# Designing a minibinder for ribosomal protein S24e

The target is 30S ribosomal protein S24e from Nitrososphaerota.

Target sequence: MEFIETNQTYNKLLKRHELHALIEFEQSPPTRKEMAQAIASRFNVPENHVVILKMECLFGSRRMRVHSHIYDNADDMRRFERGYILKRNELVQ

Starting binder sequence: SDEFDEDELLIIEFFRVVKERVPMSPKARKKLERMKKKYLKKLKEAKKKGKDVDDVFEEVRKEVFKFIDEIQ

In silico complex, binder last:
Amino acid sequence: MEFIETNQTYNKLLKRHELHALIEFEQSPPTRKEMAQAIASRFNVPENHVVILKMECLFGSRRMRVHSHIYDNADDMRRFERGYILKRNELVQ
Amino acid sequence: SDEFDEDELLIIEFFRVVKERVPMSPKARKKLERMKKKYLKKLKEAKKKGKDVDDVFEEVRKEVFKFIDEIQ
């Protein structure tokens, strides 16, 4: 997959990057896990600090909008991220 | 102005996330709301005086984490 556009801001109070990306994929849309791995690799951060909030395929294209949070530390992530999001990302049981 | 600036929105969002994520009694929620108002005022005062707002942000975070630890 390729990152076509990235827009990133840093939230100083929550100690997280707030990422909005447009990606392009070749055959099938990436899974949430594949997307988290790609973000972790591109931004050189641990995969367990990456939270995927939303993945939305663009109709009639091989492109996807992704909304993600990238936390400085896992403790803040567990404290501030919604429980159902953490479960969906397999970051808690 | 009638609208919140970016720094004010950061404080507002921070307190919204804490209130949403951390279980607390009605009494604790009232205390949290008072802290939000206190720090919005401190932020406005710091900007008016040309002070570094990052000091206010550090203080907010420290007090809120201490508060969360006390109620858990």

Every structure here is predicted, and every binding outcome is computed from those structures rather than measured.

## 1. Positions 14 and 61

What happens when the starting binder, our first template, changes F to M at position 14 and R to Q at position 61? The result is expected to be a far weaker binder. In the template, F14 rests against target L13, L14 and F80, while R61 hydrogen-bonds to the backbone of target L13 and forms a salt bridge with target D76. The variant has no reliable placement. Losing the aromatic ring, the charge or both could be responsible.

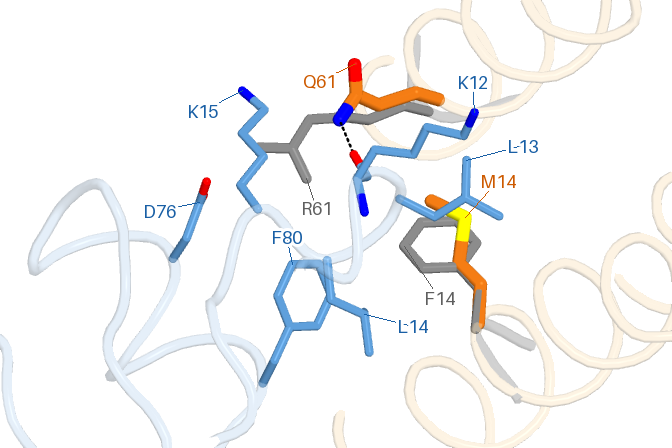
R to Q at position 61 and F to M at position 14, with old side chains gray, new ones orange, and target K12, L13, L14, K15, D76 and F80 blue. Only one of the repeated predictions is pictured each time, with dashes for its possible hydrogen bonds; the description keeps to bonds found in a majority of the models.

## 2. Positions 21 and 57

How about R to K at position 21 with F to A at position 57? This pair is predicted to diminish binding sharply. Binder R21 hydrogen-bonds to the target backbone at R78 and E81, and binder F57 lies against target K12 and L13. No convincing complex emerges without them, perhaps because lysine cannot reproduce arginine's spread of hydrogen bonds, or because alanine leaves a gap.

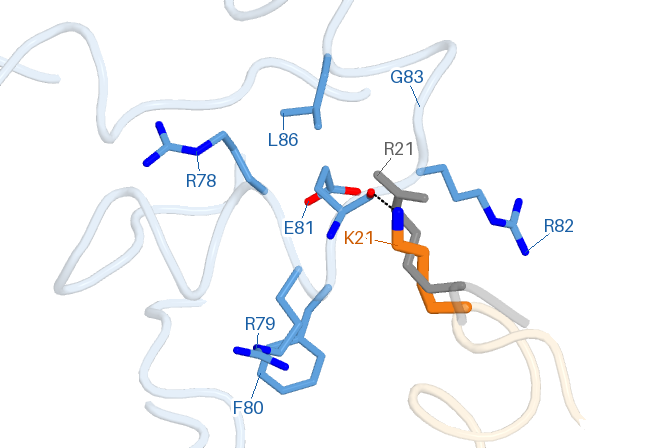
R to K at position 21, beside target residues R78 through G83.

## 3. Positions 2 and 68

What follows from D to N at position 2 and I to V at position 68? The variant underperforms the template in silico. Binder position 2 has no lasting contact in either form, and position 68 only grazes target R79 before and after. The contacts do not explain the loss.

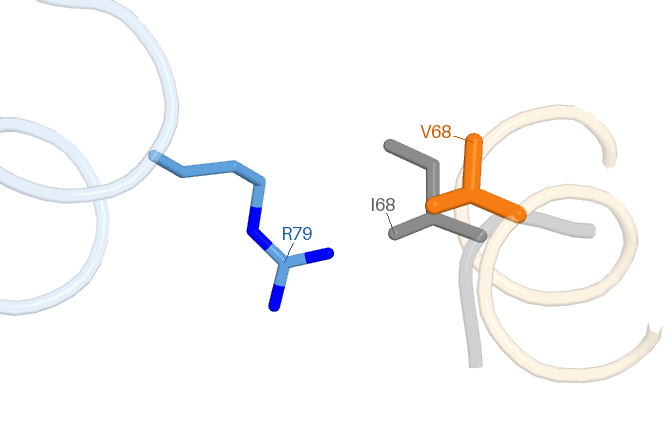
I to V at position 68, near target R79.

## 4. Positions 7, 11 and 43

How does the binder fare with D to Y at position 7, I to V at position 11 and L to V at position 43? The combination is expected to help, and it becomes the template. Where binder I11 only brushes target L13, V11 settles against it, and binder E58 gains a salt bridge to target K15. Positions 7 and 43 make no consistent contact. A better fit around target L13 is plausible, though no single change can take the credit.

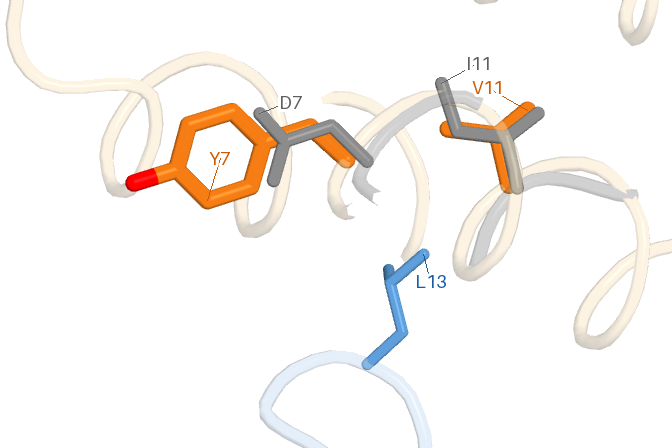
I to V at position 11 and D to Y at position 7, with target L13.

## 5. Positions 11, 14 and 60

What would you expect from V to R at position 11, F to A at position 14 and V to E at position 60? Together they are predicted to diminish binding greatly. All three template residues touch target L13, and the variant cannot be placed with confidence. Charged groups are costly to bury, so putting two beside a leucine while removing a ring probably dismantles the hydrophobic cluster.

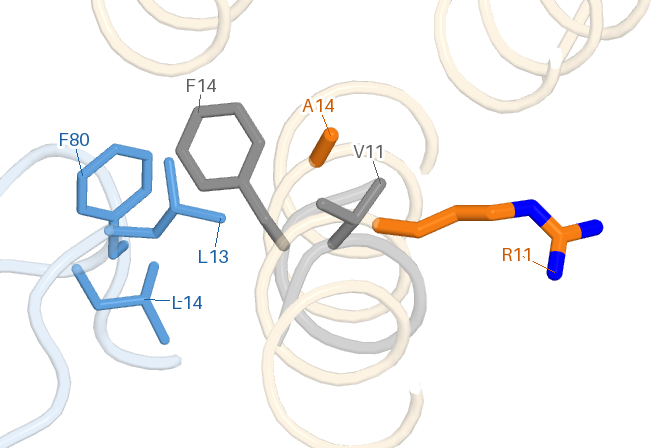
F to A at position 14 and V to R at position 11, with the variant laid onto the template's pose beside target L13, L14 and F80.

## 6. Positions 21 and 61

Where do R to V at position 21 and R to E at position 61 lead? They are expected to hurt badly. Binder R21 hydrogen-bonds to the target backbone at R78, R79 and E81, whereas valine only skims that region. Binder E61 pairs with target K15 but gives up arginine's bonds to target D76 and the L13 backbone, and binder E58 loses its own bridge to K15. The new charge pair seems a poor trade for what the arginines supply.

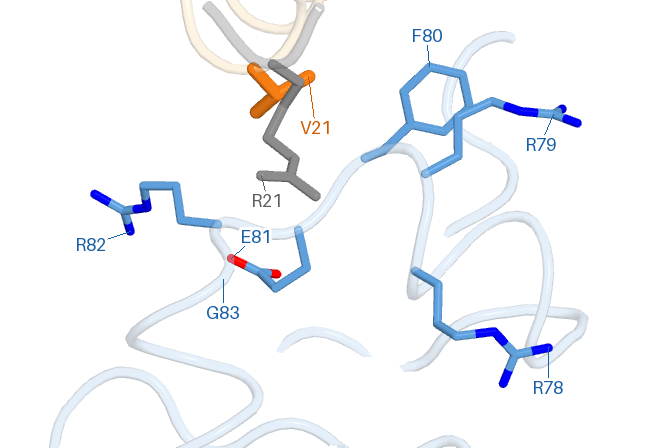
R to V at position 21, beside target residues R78 through G83.

## 7. Positions 17 and 57

What is the effect of V to A at position 17 and F to I at position 57? In silico, this design underperforms by a wide margin. The template's V17 meets target L14 and F80, and its F57 meets target K12 and L13. Both replacements are nonpolar, yet no dependable binding arrangement is found, which suggests that size and shape matter at one or both sites.

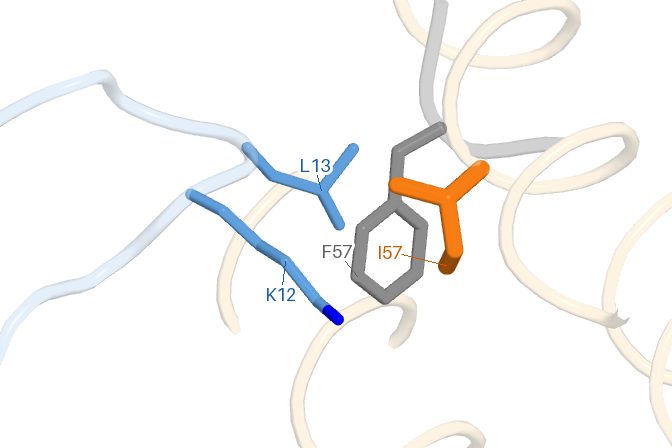
F to I at position 57, next to target K12 and L13.

## 8. Positions 14 and 65

How do F to L at position 14 and F to W at position 65 compare with the template? The variant is expected to be a weaker binder. Leucine at binder position 14 keeps target L13 and F80 but loses target L14. Binder W65 adds target D75 and D76 to its contacts with R79 and F80. Meanwhile, binder V17, R21 and V60 lose their packing against target L14, F80 and L13, respectively. Tryptophan's wider reach apparently fails to offset a looser fit elsewhere.

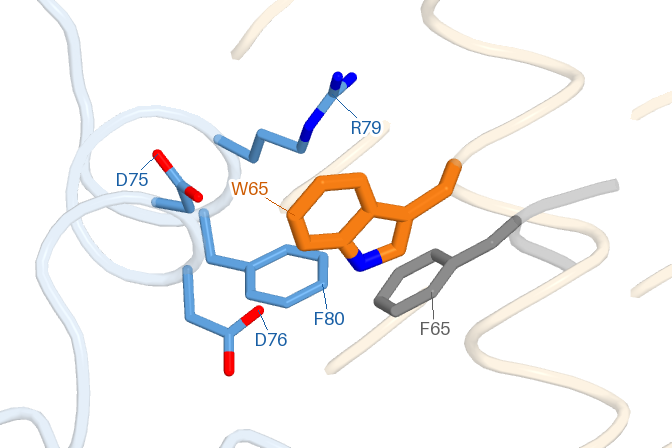
F to W at position 65, with target D75, D76, R79 and F80.

## 9. Positions 17 and 60

What comes of V to I at position 17 and V to I at position 60? These changes are predicted to boost binding, and both enter the template. The partners stay the same: target L14 and F80 for binder position 17, and target L13 for position 60. Isoleucine keeps valine's branching and adds a carbon, so it may fill spare room at either site.

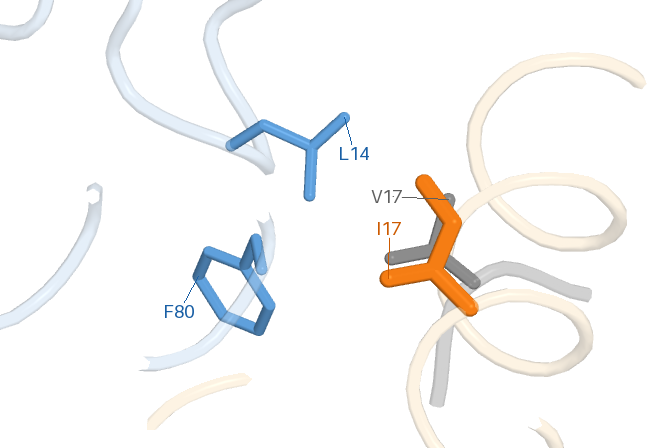
V to I at position 17, beside target L14 and F80.

## 10. Positions 6 and 10

What if the binder takes E to K at position 6 and L to E at position 10? It outperforms the template in silico and replaces it. Binder E6 has no stable partner, but K6 hydrogen-bonds to the backbone of target Y10. Binder L10 hardly reaches target N11 and L13, whereas E10 lies against N11 and hydrogen-bonds to the K12 and L13 backbone. Target K12 also gains packing from binder Y7 and a salt bridge from binder D52. This stretch of target backbone appears to reward polar partners.

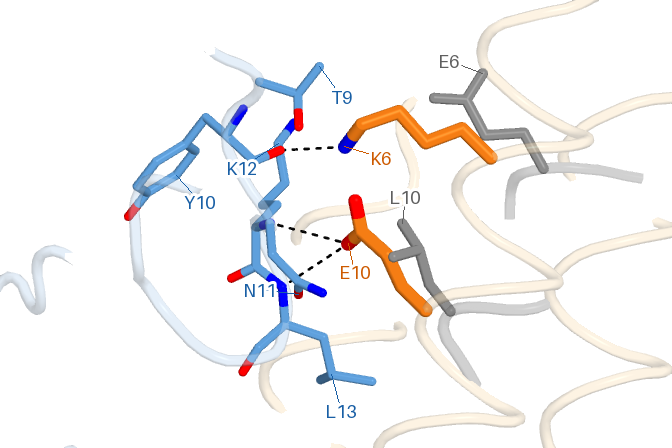
L to E at position 10 and E to K at position 6, along target residues T9 through L13.

## 11. Positions 13, 54 and 65

How do E to A at position 13, D to P at position 54 and F to V at position 65 play out? The set is expected to hurt. Binder position 13 loses only glancing contacts, but position 54 loses a salt bridge to target K12, and position 65 keeps target R79 while letting go of F80. Binder K6 also loses its backbone bond. New contacts from binder I68 to target F80 and binder D69 to target R79 seem insufficient to compensate.

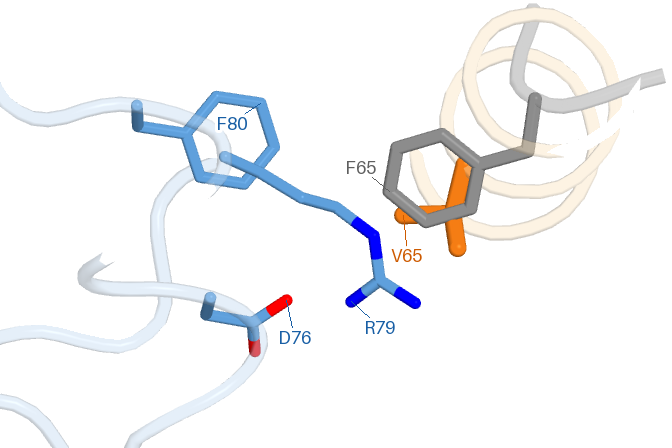
F to V at position 65, near target D76, R79 and F80.

## 12. Positions 30 and 70

What do K to R at position 30 and E to A at position 70 do? Predicted binding is about the same, so the template stays. Neither binder position holds a contact with the target before or after, which probably explains the indifference.

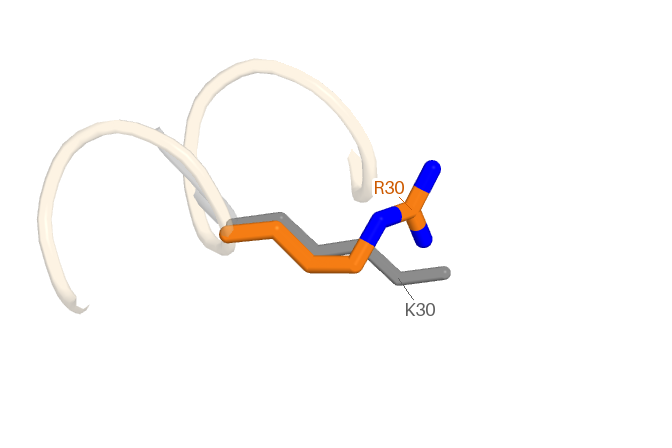
K to R at position 30, with no target residue close enough to draw.

## 13. Positions 44 and 46

And K to R at position 44 with A to V at position 46? The variant roughly ties with the template in silico and is not carried forward. Both positions sit in the binder's second helix, and neither the old nor the new side chains engage the target.

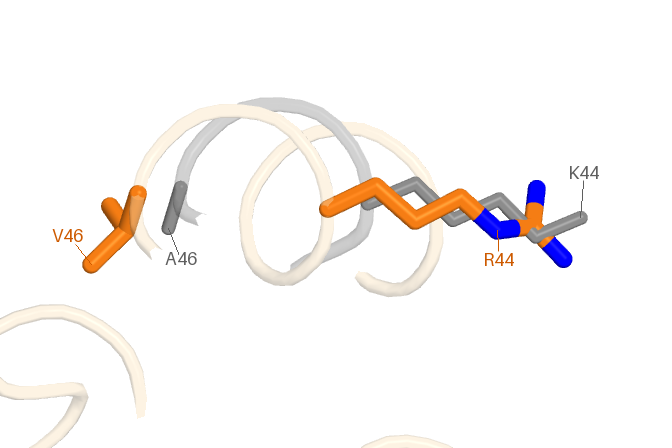
K to R at position 44 and A to V at position 46, with no target residue nearby.

## 14. Positions 4 and 66

How does the design respond to F to P at position 4 and K to G at position 66? Binding is expected to be essentially unchanged, and the template is kept. Neither binder site makes a persistent contact in either form. Proline and glycine can destabilize helices, but may be tolerated here because they lie toward the ends of the chain.

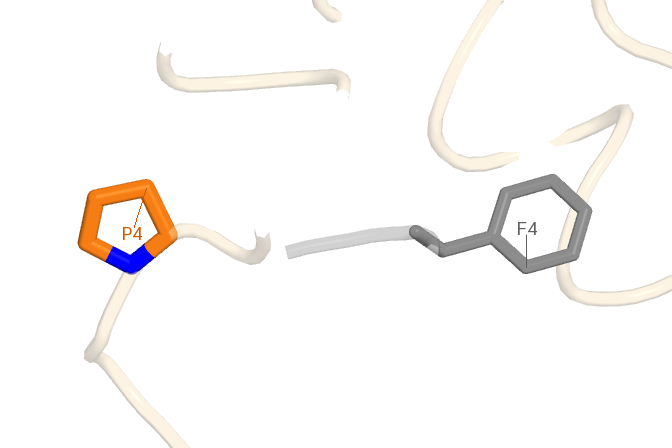
F to P at position 4, with the old binder laid onto the new pose and no target residue in range.

## 15. Positions 14 and 57

What results from F to V at position 14 and F to W at position 57? This is expected to be a much weaker binder. The template's two rings share target L13, with F14 also reaching target L14 and F80, and F57 reaching target K12. The variant's position on the target is uncertain. Valine may be too small, tryptophan too bulky, or both.

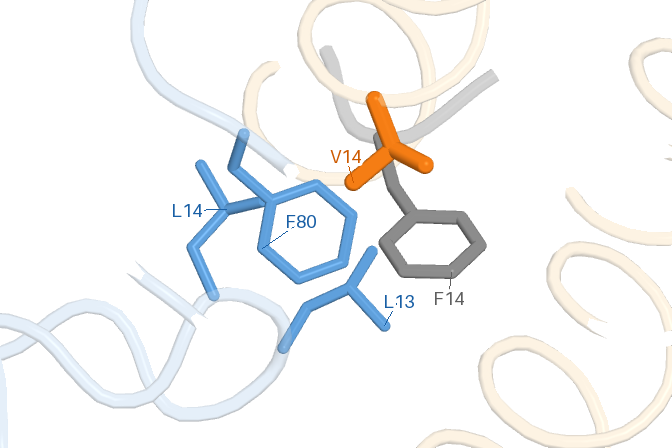
F to V at position 14, with target L13, L14 and F80.

## 16. Positions 6 and 60

What about K to F at position 6 and I to Y at position 60? The pair underperforms heavily in silico, and no trustworthy complex is predicted. Phenylalanine's side chain cannot make the hydrogen bond that binder K6 offers target Y10, and tyrosine may crowd the spot where binder I60 meets target L13. Either could account for the loss.

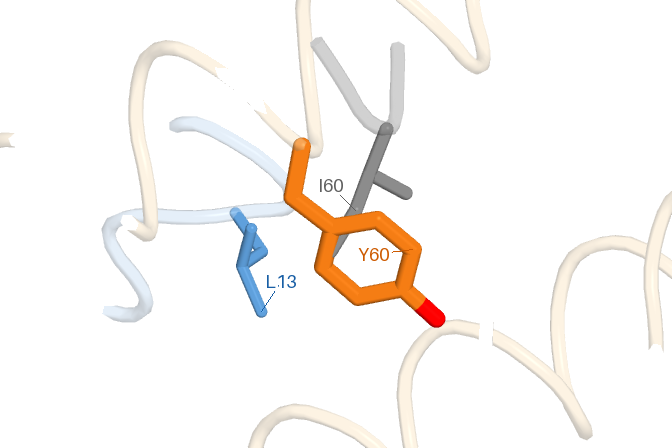
I to Y at position 60, next to target L13.

## The final design and what the target wants

The best design is the template from trial 10, which combines the changes of trials 4, 9 and 10 and is expected to be a far stronger binder than the start.

Final binder sequence: SDEFDKYELEVIEFFRIVKERVPMSPKARKKLERMKKKYLKKVKEAKKKGKDVDDVFEEIRKEVFKFIDEIQ

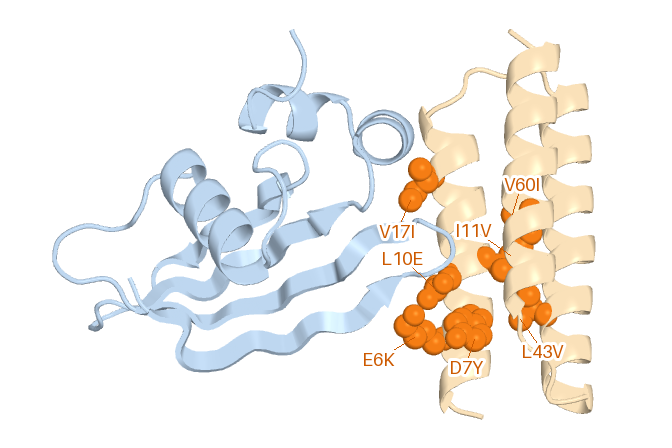
The whole final complex, with the target pale blue, the binder pale orange and side chains that differ from the start as orange spheres.

The predictions favor a binder whose first and third helices fit closely around target L13, L14 and F80. That means phenylalanine at binder positions 14, 57 and 65, valine at 11, and isoleucine at 17 and 60.

Around this hydrophobic center, they favor polar side chains that reach the target backbone: lysine at binder position 6, glutamate at 10, and arginine at 21 and 61. Salt bridges complete the modelled interface, linking binder D52 and D54 to target K12, binder E20 to target R82, and binder R61 to target D76.

Because every trial combines changes, these preferences for individual positions are inferences. On that basis, avoid resizing the three phenylalanines, replacing the two arginines, or putting charges or bulky rings where valine and isoleucine fit. Expect little from changing only positions that do not meet the target.